Target, a bacterial LIM zinc-binding domain-containing protein: MDRANKPLPNDWRRQGQERYLRGVRLIPRAYRPYRPGWEHDHCEFCGAKFSCHEGDLKDGYSTEDGYHWLCAQCFADFKDEFAWELGEEVPEEPG

Starting design, an 87-residue minibinder: SIVLEIIKILKEAYKEGRPIKITNPEGVYLLDGENPERDAIIFEKSVKMLKEELKKPEPAKILIFDKDDGLFVVQLSSGEVLRIEIQ

Backbone model:
């Protein structure tokens, strides 16, 4: 069995997120802005940038409402600690 | 100080009407002008929290300071964290 990366207790990425992210449902998604005029988001843990522009992350995990995004690295590192539930993306209807 | 710089950046963004996401111990708030009275309350509280840190002998811990991407994360002396994301 491959080892999981377990962040140390004092990992700088811990910033109190358990208060709003513990046990939540996260959906693997291609990045989309929350609404028109919204251009980027940041991983809730490491701050890595998501956007539609070259060089930024193009996919990751988000809460169902799209308010919170996680990069794949931080999802893997913290999923057990935060007891995240994986969801499934609902296909968007055309038009 | 870096806290003072964050206050200045937050005030400028708010004055310009740029959307701001605030994460504080009570919740996550989107300041986008759809509820101007609520936005003002959250904005003023955020500025007050940062200003109170300037009065203390122990400095706030700056976890992220990213002017280019508009991301600021500050651990206050209380241990509470204020996260500011500016579009």
């Amino acid at each position: 069995m491959d080892r999981a990366n377990k962040p140390l207790p004092n990992d700088w990425r811990r910033q109190g997120q358990e208060r709003y992210l513990r046990g939540v449902r996260l959906i693997p998604r291609a990045y989309r802005p929350y609404r028109p005029g919204w251009e980027h988001d940041h991983c809730e843990f490491c701050g890595a940038k998501f956007s539609c522009h070259e060089g930024d992350l193009k996919d990751g995990y988000s809460t169902e409402d799209g308010y919170h995004w996680l990069c794949a690295q931080c999802f893997a590192d913290f999923k057990d600690e935060f007891a995240w539930e994986l969801g499934e993306e609902v296909p968007e209807e055309p038009g | 100080s870096i806290v003072l710089e964050i206050i200045k950046i937050l005030k400028e963004a708010y004055k310009e009407g740029r959307p701001i996401k605030i994460t504080n111990p009570e919740g996550v708030y989107l300041l986008d002008g759809e509820n101007p009275e609520r936005d003002a309350i959250i904005f003023e509280k955020s500025v007050k929290m940062l200003k109170e840190e300037l009065k203390k002998p122990e400095p706030a811990k700056i976890l992220i300071f990213d002017k280019d991407d508009g991301l600021f994360v500050v651990q206050l002396s209380s241990g509470e964290v204020l996260r500011i994301e500016i579009q």

The site on the target is built from loops, short strands and a little helix. It presents aromatic rings (Trp12, Tyr20, Tyr34, Trp38, Tyr67), positive charges (Arg14, Arg19, Arg35, Lys49), and a stretch from Glu39 to Glu44 rich in acids and histidines. The binder faces it with strands and loops.

All structures and outcomes here are computed, so experiments might tell a different story. Each variant is compared with the reference, the best design so far.

## Variant 1: Q75R

Binder Gln75, on strand 4, has no steady contact with the target. True or false: Q75R strengthens predicted binding.

Prediction: True, binding improves. Arg75 hydrogen-bonds to the backbone of target Arg14, probably because its longer side chain spans a gap that glutamine cannot. Q75R joins the reference.

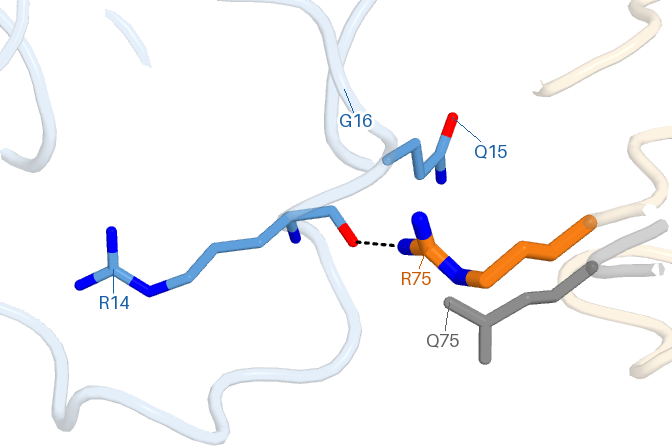
Q75R is shown near target Arg14, Gln15 and Gly16, with the old side chain gray, the new one orange and target residues blue. Here and below, any dashes link polar atoms that lie close in one sampled model; only those that persist from model to model count as bonds in the text.

## Variant 2: R83Y and Q87S

Binder Arg83, on strand 5, lies against target Glu44 and hydrogen-bonds to the Cys43 backbone. The binder's terminal Gln87 touches target Trp38 and hydrogen-bonds to Glu39 and His40. With R83Y and Q87S, is the binder expected to become less sticky?

Prediction: Yes, much less sticky. No reliable bound arrangement emerges, and both mutations are dropped. Losing long hydrogen-bonding side chains is a plausible cause, though their effects cannot be separated.

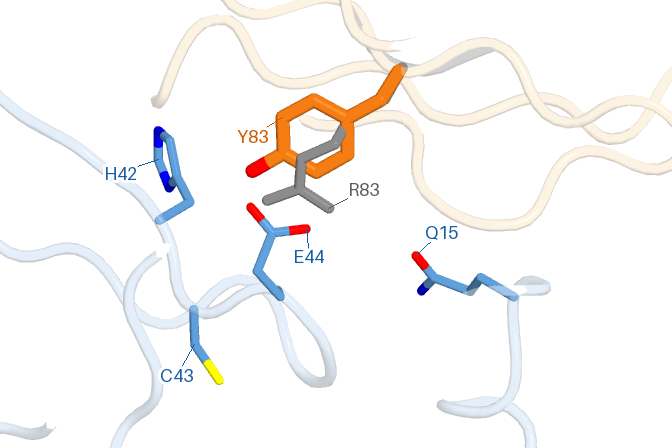
R83Y is overlaid on the reference pose beside target Gln15, His42, Cys43 and Glu44.

## Variant 3: L63P and R83Y

Binder Leu63, on strand 3, grazes target Trp12 and Gln15, while binder Arg83 meets target Cys43 and Glu44. Claim: L63P with R83Y gives a better predicted binder than the reference. Agree or disagree?

Prediction: Disagree; it binds far worse and cannot be placed with confidence. Both variants containing R83Y fare badly, which casts suspicion on it, but proline could also disrupt strand 3.

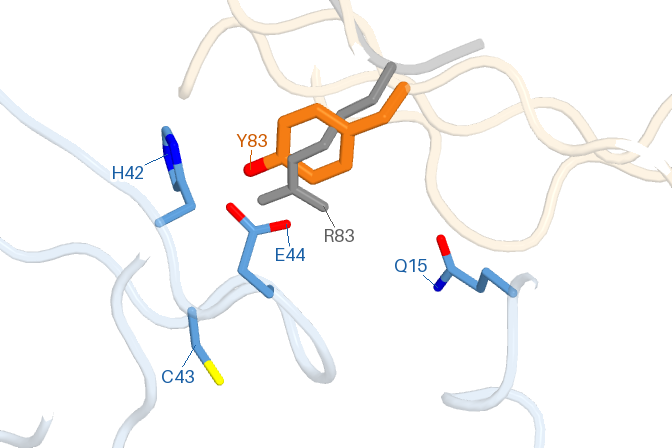
R83Y is shown with target Gln15, His42, Cys43 and Glu44.

## Variant 4: K21Y and E80K

Binder Lys21, on strand 1, rests on target Trp38, forms a salt bridge with Asp41 and hydrogen-bonds to the Tyr67 backbone. Binder Glu80, on strand 5, has no steady partner. True or false: K21Y with E80K strengthens modelled binding.

Prediction: False; binding gets much weaker, and the complex is poorly defined. Tyrosine cannot replace lysine's charge pairing, which may explain the loss, although E80K could contribute.

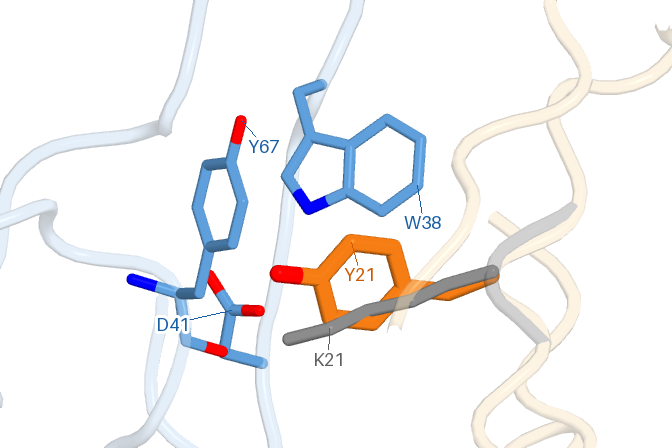
K21Y is overlaid on the reference pose near target Trp38, Asp41 and Tyr67.

## Variant 5: L30F and E34K

Binder Leu30, on strand 2, sits against target Tyr34 and Trp38. The binder's loop residue Glu34 makes no lasting contact in this reference. Do L30F and E34K make the modelled binder less sticky?

Prediction: No, about equally sticky. Phe30 keeps both aromatic neighbours and adds target Tyr67, while Lys34 sits near the like charge of target Arg35. Extra packing and repulsion may cancel, or both may matter little. The reference stands.

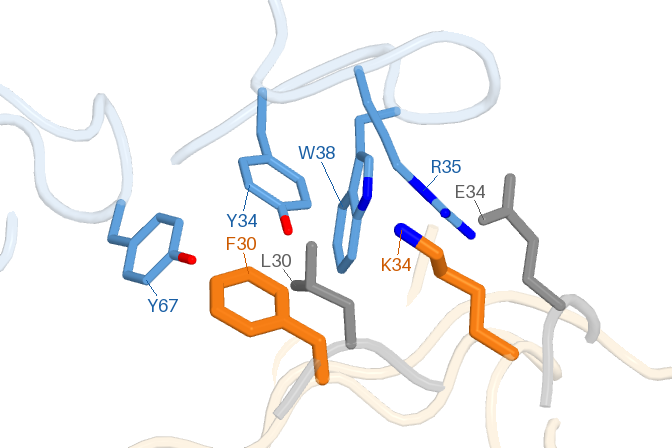
L30F and E34K are shown with target Tyr34, Arg35, Trp38 and Tyr67.

## Variant 6: L71K and V81H

Binder Leu71, on strand 4, covers target His42 and Gly47, and binder Val81, on strand 5, touches target Gln15. Claim: L71K with V81H beats the reference in computed binding. Agree or disagree?

Prediction: Disagree; it binds far worse, with no dependable placement. Both mutations put polar groups where nonpolar ones fit against the target, and burying them is probably costly.

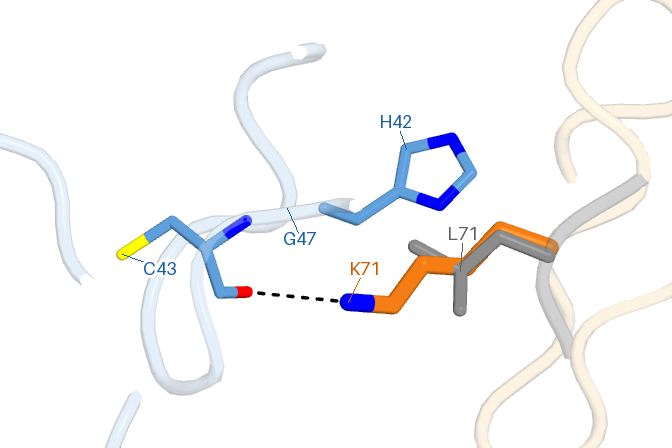
L71K is shown beside target His42, Cys43 and Gly47.

## Variant 7: K21W and D69M

Binder Lys21 pairs with target Asp41 and contacts Trp38 and Tyr67. The binder's loop residue Asp69 forms a salt bridge with target Lys49 and backbone hydrogen bonds to His40 and His42. True or false: K21W with D69M strengthens predicted binding.

Prediction: False; binding gets much weaker, and no convincing complex forms. Large hydrophobic side chains seem poor substitutes for these charged ones, though either mutation could dominate.

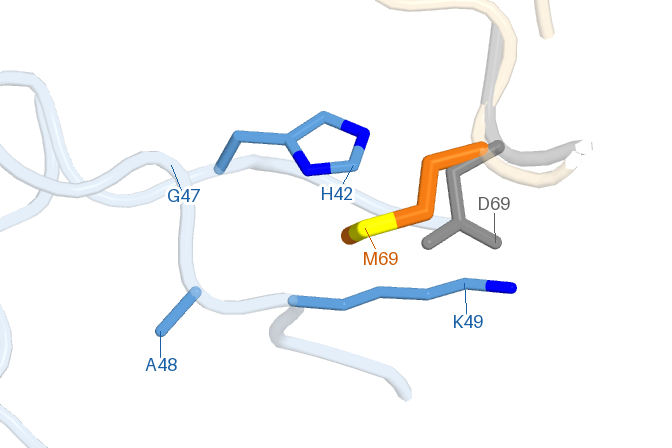
D69M is overlaid on the reference pose near target His42, Gly47, Ala48 and Lys49.

## Variant 8: I20V and N24D

On binder strand 1, Ile20 brushes target Trp38, and Asn24 has no steady contact in this reference. With I20V and N24D, is the binder expected to become less sticky?

Prediction: No, it becomes stickier. Val20 still only brushes Trp38, while Asp24 makes a backbone hydrogen bond to target Arg19. Asparagine makes that bond in the starting design too, so any advantage may lie in aspartate's attraction to arginine. Neither mutation is tested alone, and both join the reference.

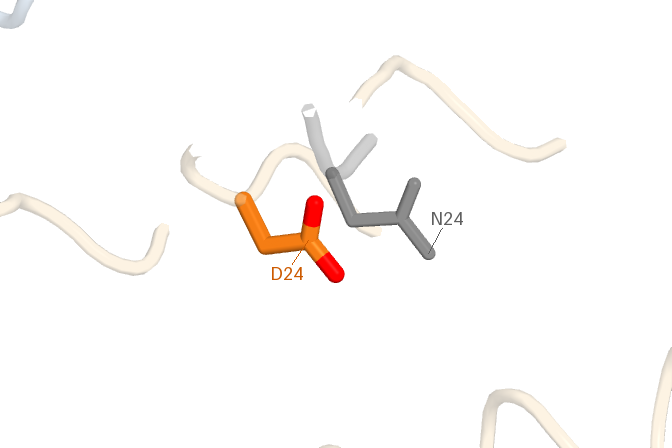
N24D is shown, with no target residue close enough to draw.

## Variant 9: D32K

Binder Asp32, in a loop, lies against target Arg35 and forms a salt bridge with it. Claim: D32K gives a better predicted binder than the reference. Agree or disagree?

Prediction: Disagree; it binds worse. Lys32 still touches Arg35, but attraction becomes repulsion, the likely cause of the decline. Binder Arg83 also loses a hydrogen bond to target Gln15. Asp32 stays.

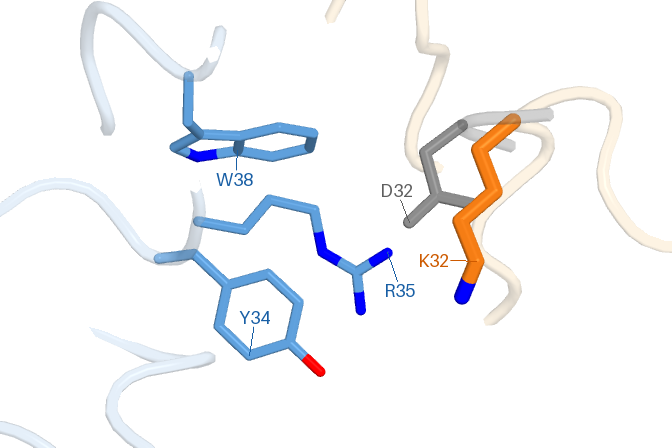
D32K is shown with target Tyr34, Arg35 and Trp38.

## Variant 10: D32S and R83A

Binder Asp32 pairs with target Arg35. Binder Arg83 rests on target Glu44 and hydrogen-bonds to Gln15 and the Cys43 backbone. True or false: D32S with R83A strengthens computed binding.

Prediction: False; binding gets much weaker, leaving the binder's position uncertain. The short, neutral replacements presumably give up both sets of interactions. This fits an important role for Arg83 without isolating it.

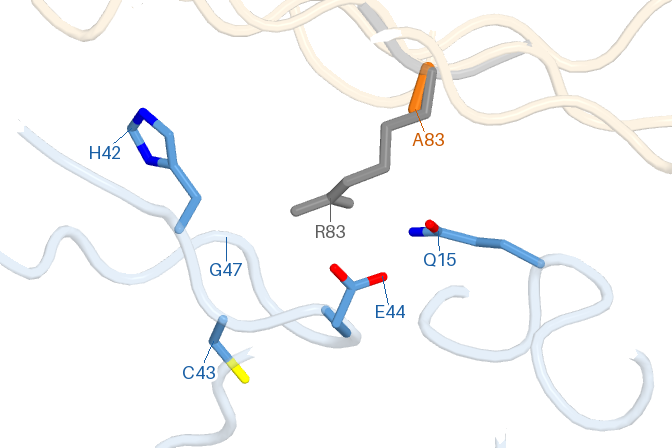
R83A is overlaid on the reference pose near target Gln15, His42, Cys43 and Glu44.

## Variant 11: V28A

Binder Val28, on strand 2, nestles against target Tyr20 and His68. Does V28A make the modelled binder less sticky?

Prediction: Yes, much less sticky. Ala28 touches target Tyr67 instead, and binder Lys21 and Tyr29 also gain contacts with that residue. Binder links from Lys21, Asp24 and Arg83 to target Glu44, Arg19 and Gln15, respectively, disappear. Valine's branched side chain appears to set how the wider interface sits, and it is retained.

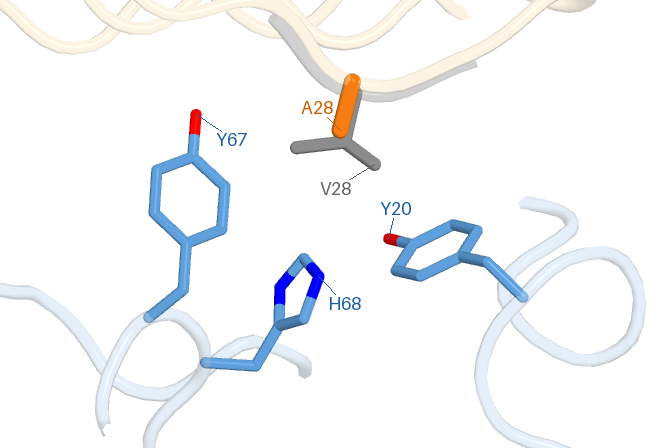
V28A is shown with target Tyr20, Tyr67 and His68.

## Variant 12: I2M and D68K

Neither binder Ile2, in helix 1, nor binder Asp68, in a loop, touches the target steadily. Claim: I2M with D68K beats the reference in predicted binding. Agree or disagree?

Prediction: Agree, it binds far better, and both mutations join the reference. Neither new residue makes a steady contact. Elsewhere, binder Lys21, Leu63 and Arg83 gain contacts with target Tyr67, Gln15 and His42, respectively, while binder Lys21, Leu30 and Asp69 lose contacts with target Glu44, Tyr34 and His42. These exchanges do not clearly explain so large a gain.

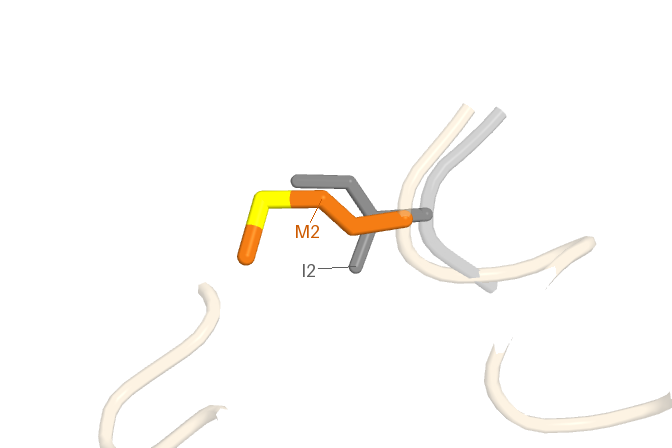
I2M is shown, with no target residue near enough to draw.

## Variant 13: T23E and Q87Y

Binder Thr23, on strand 1, leans on target Tyr20. Binder Gln87 touches target Trp38 and hydrogen-bonds to the backbone of Glu39 and His40. True or false: T23E with Q87Y strengthens modelled binding.

Prediction: False; binding gets much weaker, with no trustworthy bound structure. Glutamate may be poorly tolerated against an aromatic ring, and rigid tyrosine may be unable to reproduce glutamine's hydrogen bonds.

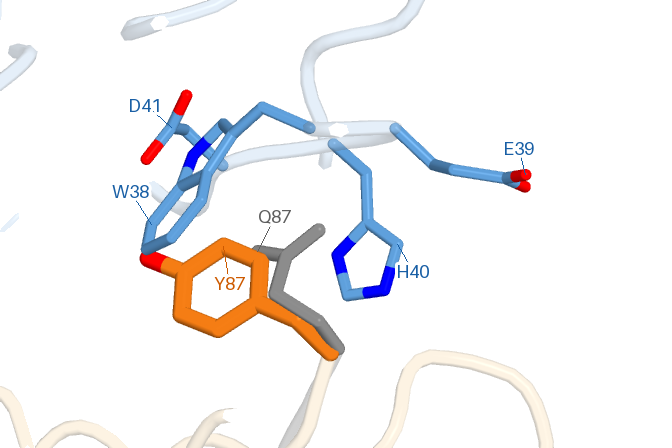
Q87Y is overlaid on the reference pose beside target Trp38, Glu39, His40 and Asp41.

## Variant 14: I64P and I86K

Binder Ile64, on strand 3, lies against target Trp12, and binder Ile86, on strand 5, makes a backbone hydrogen bond to target His40. Are I64P and I86K expected to make the binder less sticky?

Prediction: Yes, much less sticky. Pro64 loses Trp12, and Lys86 only skims His40. Binder Phe65 now meets target Trp12, Cys46 and Gly47. Proline lacks a backbone NH and may distort the strand, though I86K could share responsibility.

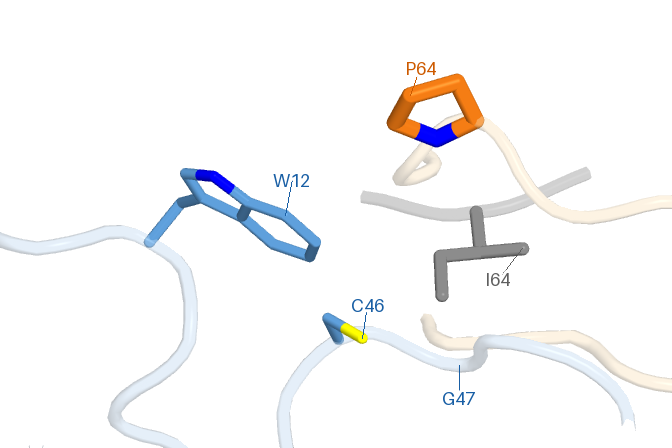
I64P is shown with target Trp12, Cys46 and Gly47.

## Variant 15: D69N and V73L

Binder Asp69 forms a salt bridge with target Lys49, and binder Val73, on strand 4, just reaches target Gln15. Claim: D69N with V73L gives a better predicted binder than the reference. Agree or disagree?

Prediction: Disagree; it binds worse. Asn69 hydrogen-bonds to Lys49 and makes backbone bonds to target His40 and His42, while Leu73 settles against Gln15. Binder Lys21 trades target Trp38 and Asp41 for Glu44. The added contacts apparently do not repay the lost charge pair at Lys49 or the shifts elsewhere.

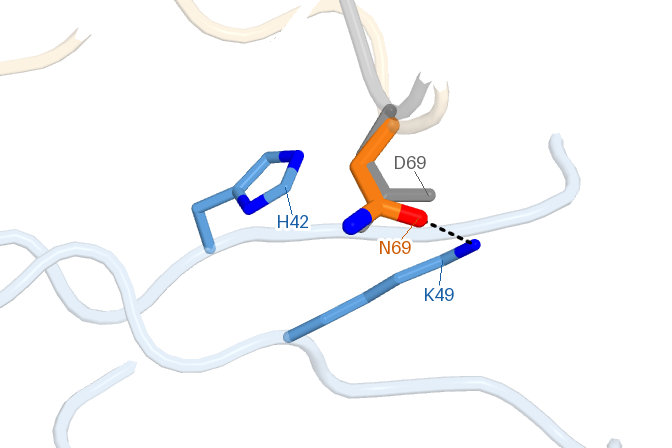
D69N is shown beside target His42 and Lys49.

## Variant 16: P25Y and R75I

The binder's loop residue Pro25 makes a backbone hydrogen bond to target Arg19, and binder Arg75 bonds to the backbone of target Arg14. True or false: P25Y with R75I strengthens computed binding.

Prediction: False; binding gets much weaker. Neither new residue holds a contact, and binder Asp24 also releases target Arg19, although binder Glu80 gains a salt bridge there. Isoleucine's side chain cannot hydrogen-bond, and proline may help shape the loop, so either mutation could be responsible.

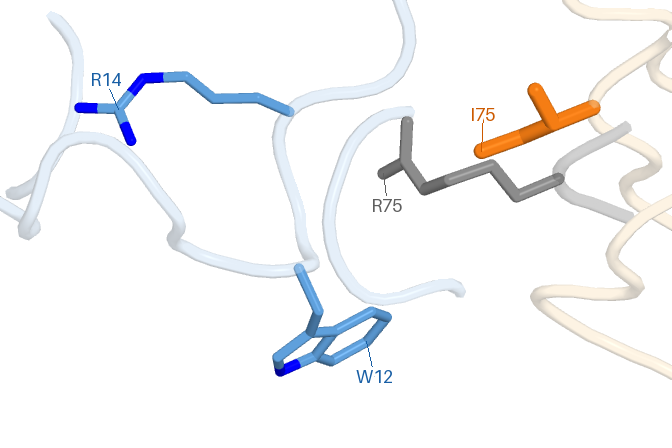
R75I is shown with target Trp12 and Arg14.

## What this target wants

The best design is variant 12, which carries I2M, I20V, N24D, D68K and Q75R and is predicted to bind far better than the start.

Its sequence: SMVLEIIKILKEAYKEGRPVKITDPEGVYLLDGENPERDAIIFEKSVKMLKEELKKPEPAKILIFDKKDGLFVVRLSSGEVLRIEIQ

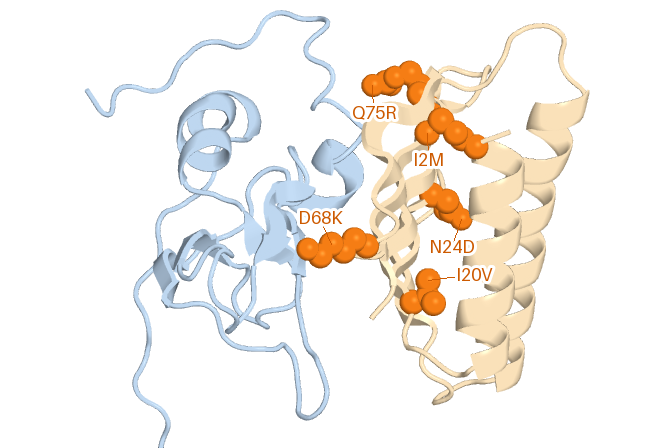
The whole final complex is shown with the target pale blue, the binder pale orange and side chains that differ from the start as orange spheres.

The predictions favor complementary charges: binder Asp32 at target Arg35, binder Asp69 at target Lys49, and binder Lys21 at target Asp41. They also favor long hydrogen-bond donors that reach the target's backbone, with binder Arg75 at target Arg14, binder Arg83 at target His42 to Glu44, and binder Gln87 at target Glu39 and His40.

For packing, they favor branched nonpolar side chains: binder Val28 against target Tyr20 and His68, binder Ile64 against target Trp12, and binder Leu71 against target His42 and Gly47. Binder position 30 appears to accept leucine or phenylalanine. The binder pairs Met2 with Lys68 and Val20 with Asp24 are also favored, for less certain reasons.

The evidence is cleanest at binder positions 28, 32 and 75, each mutated alone; the rest depends on paired mutations. The predictions argue against shrinking Val28, placing a positive charge at position 32, removing salt bridges or long donors, burying charges in packed spots, and putting proline into strand 3.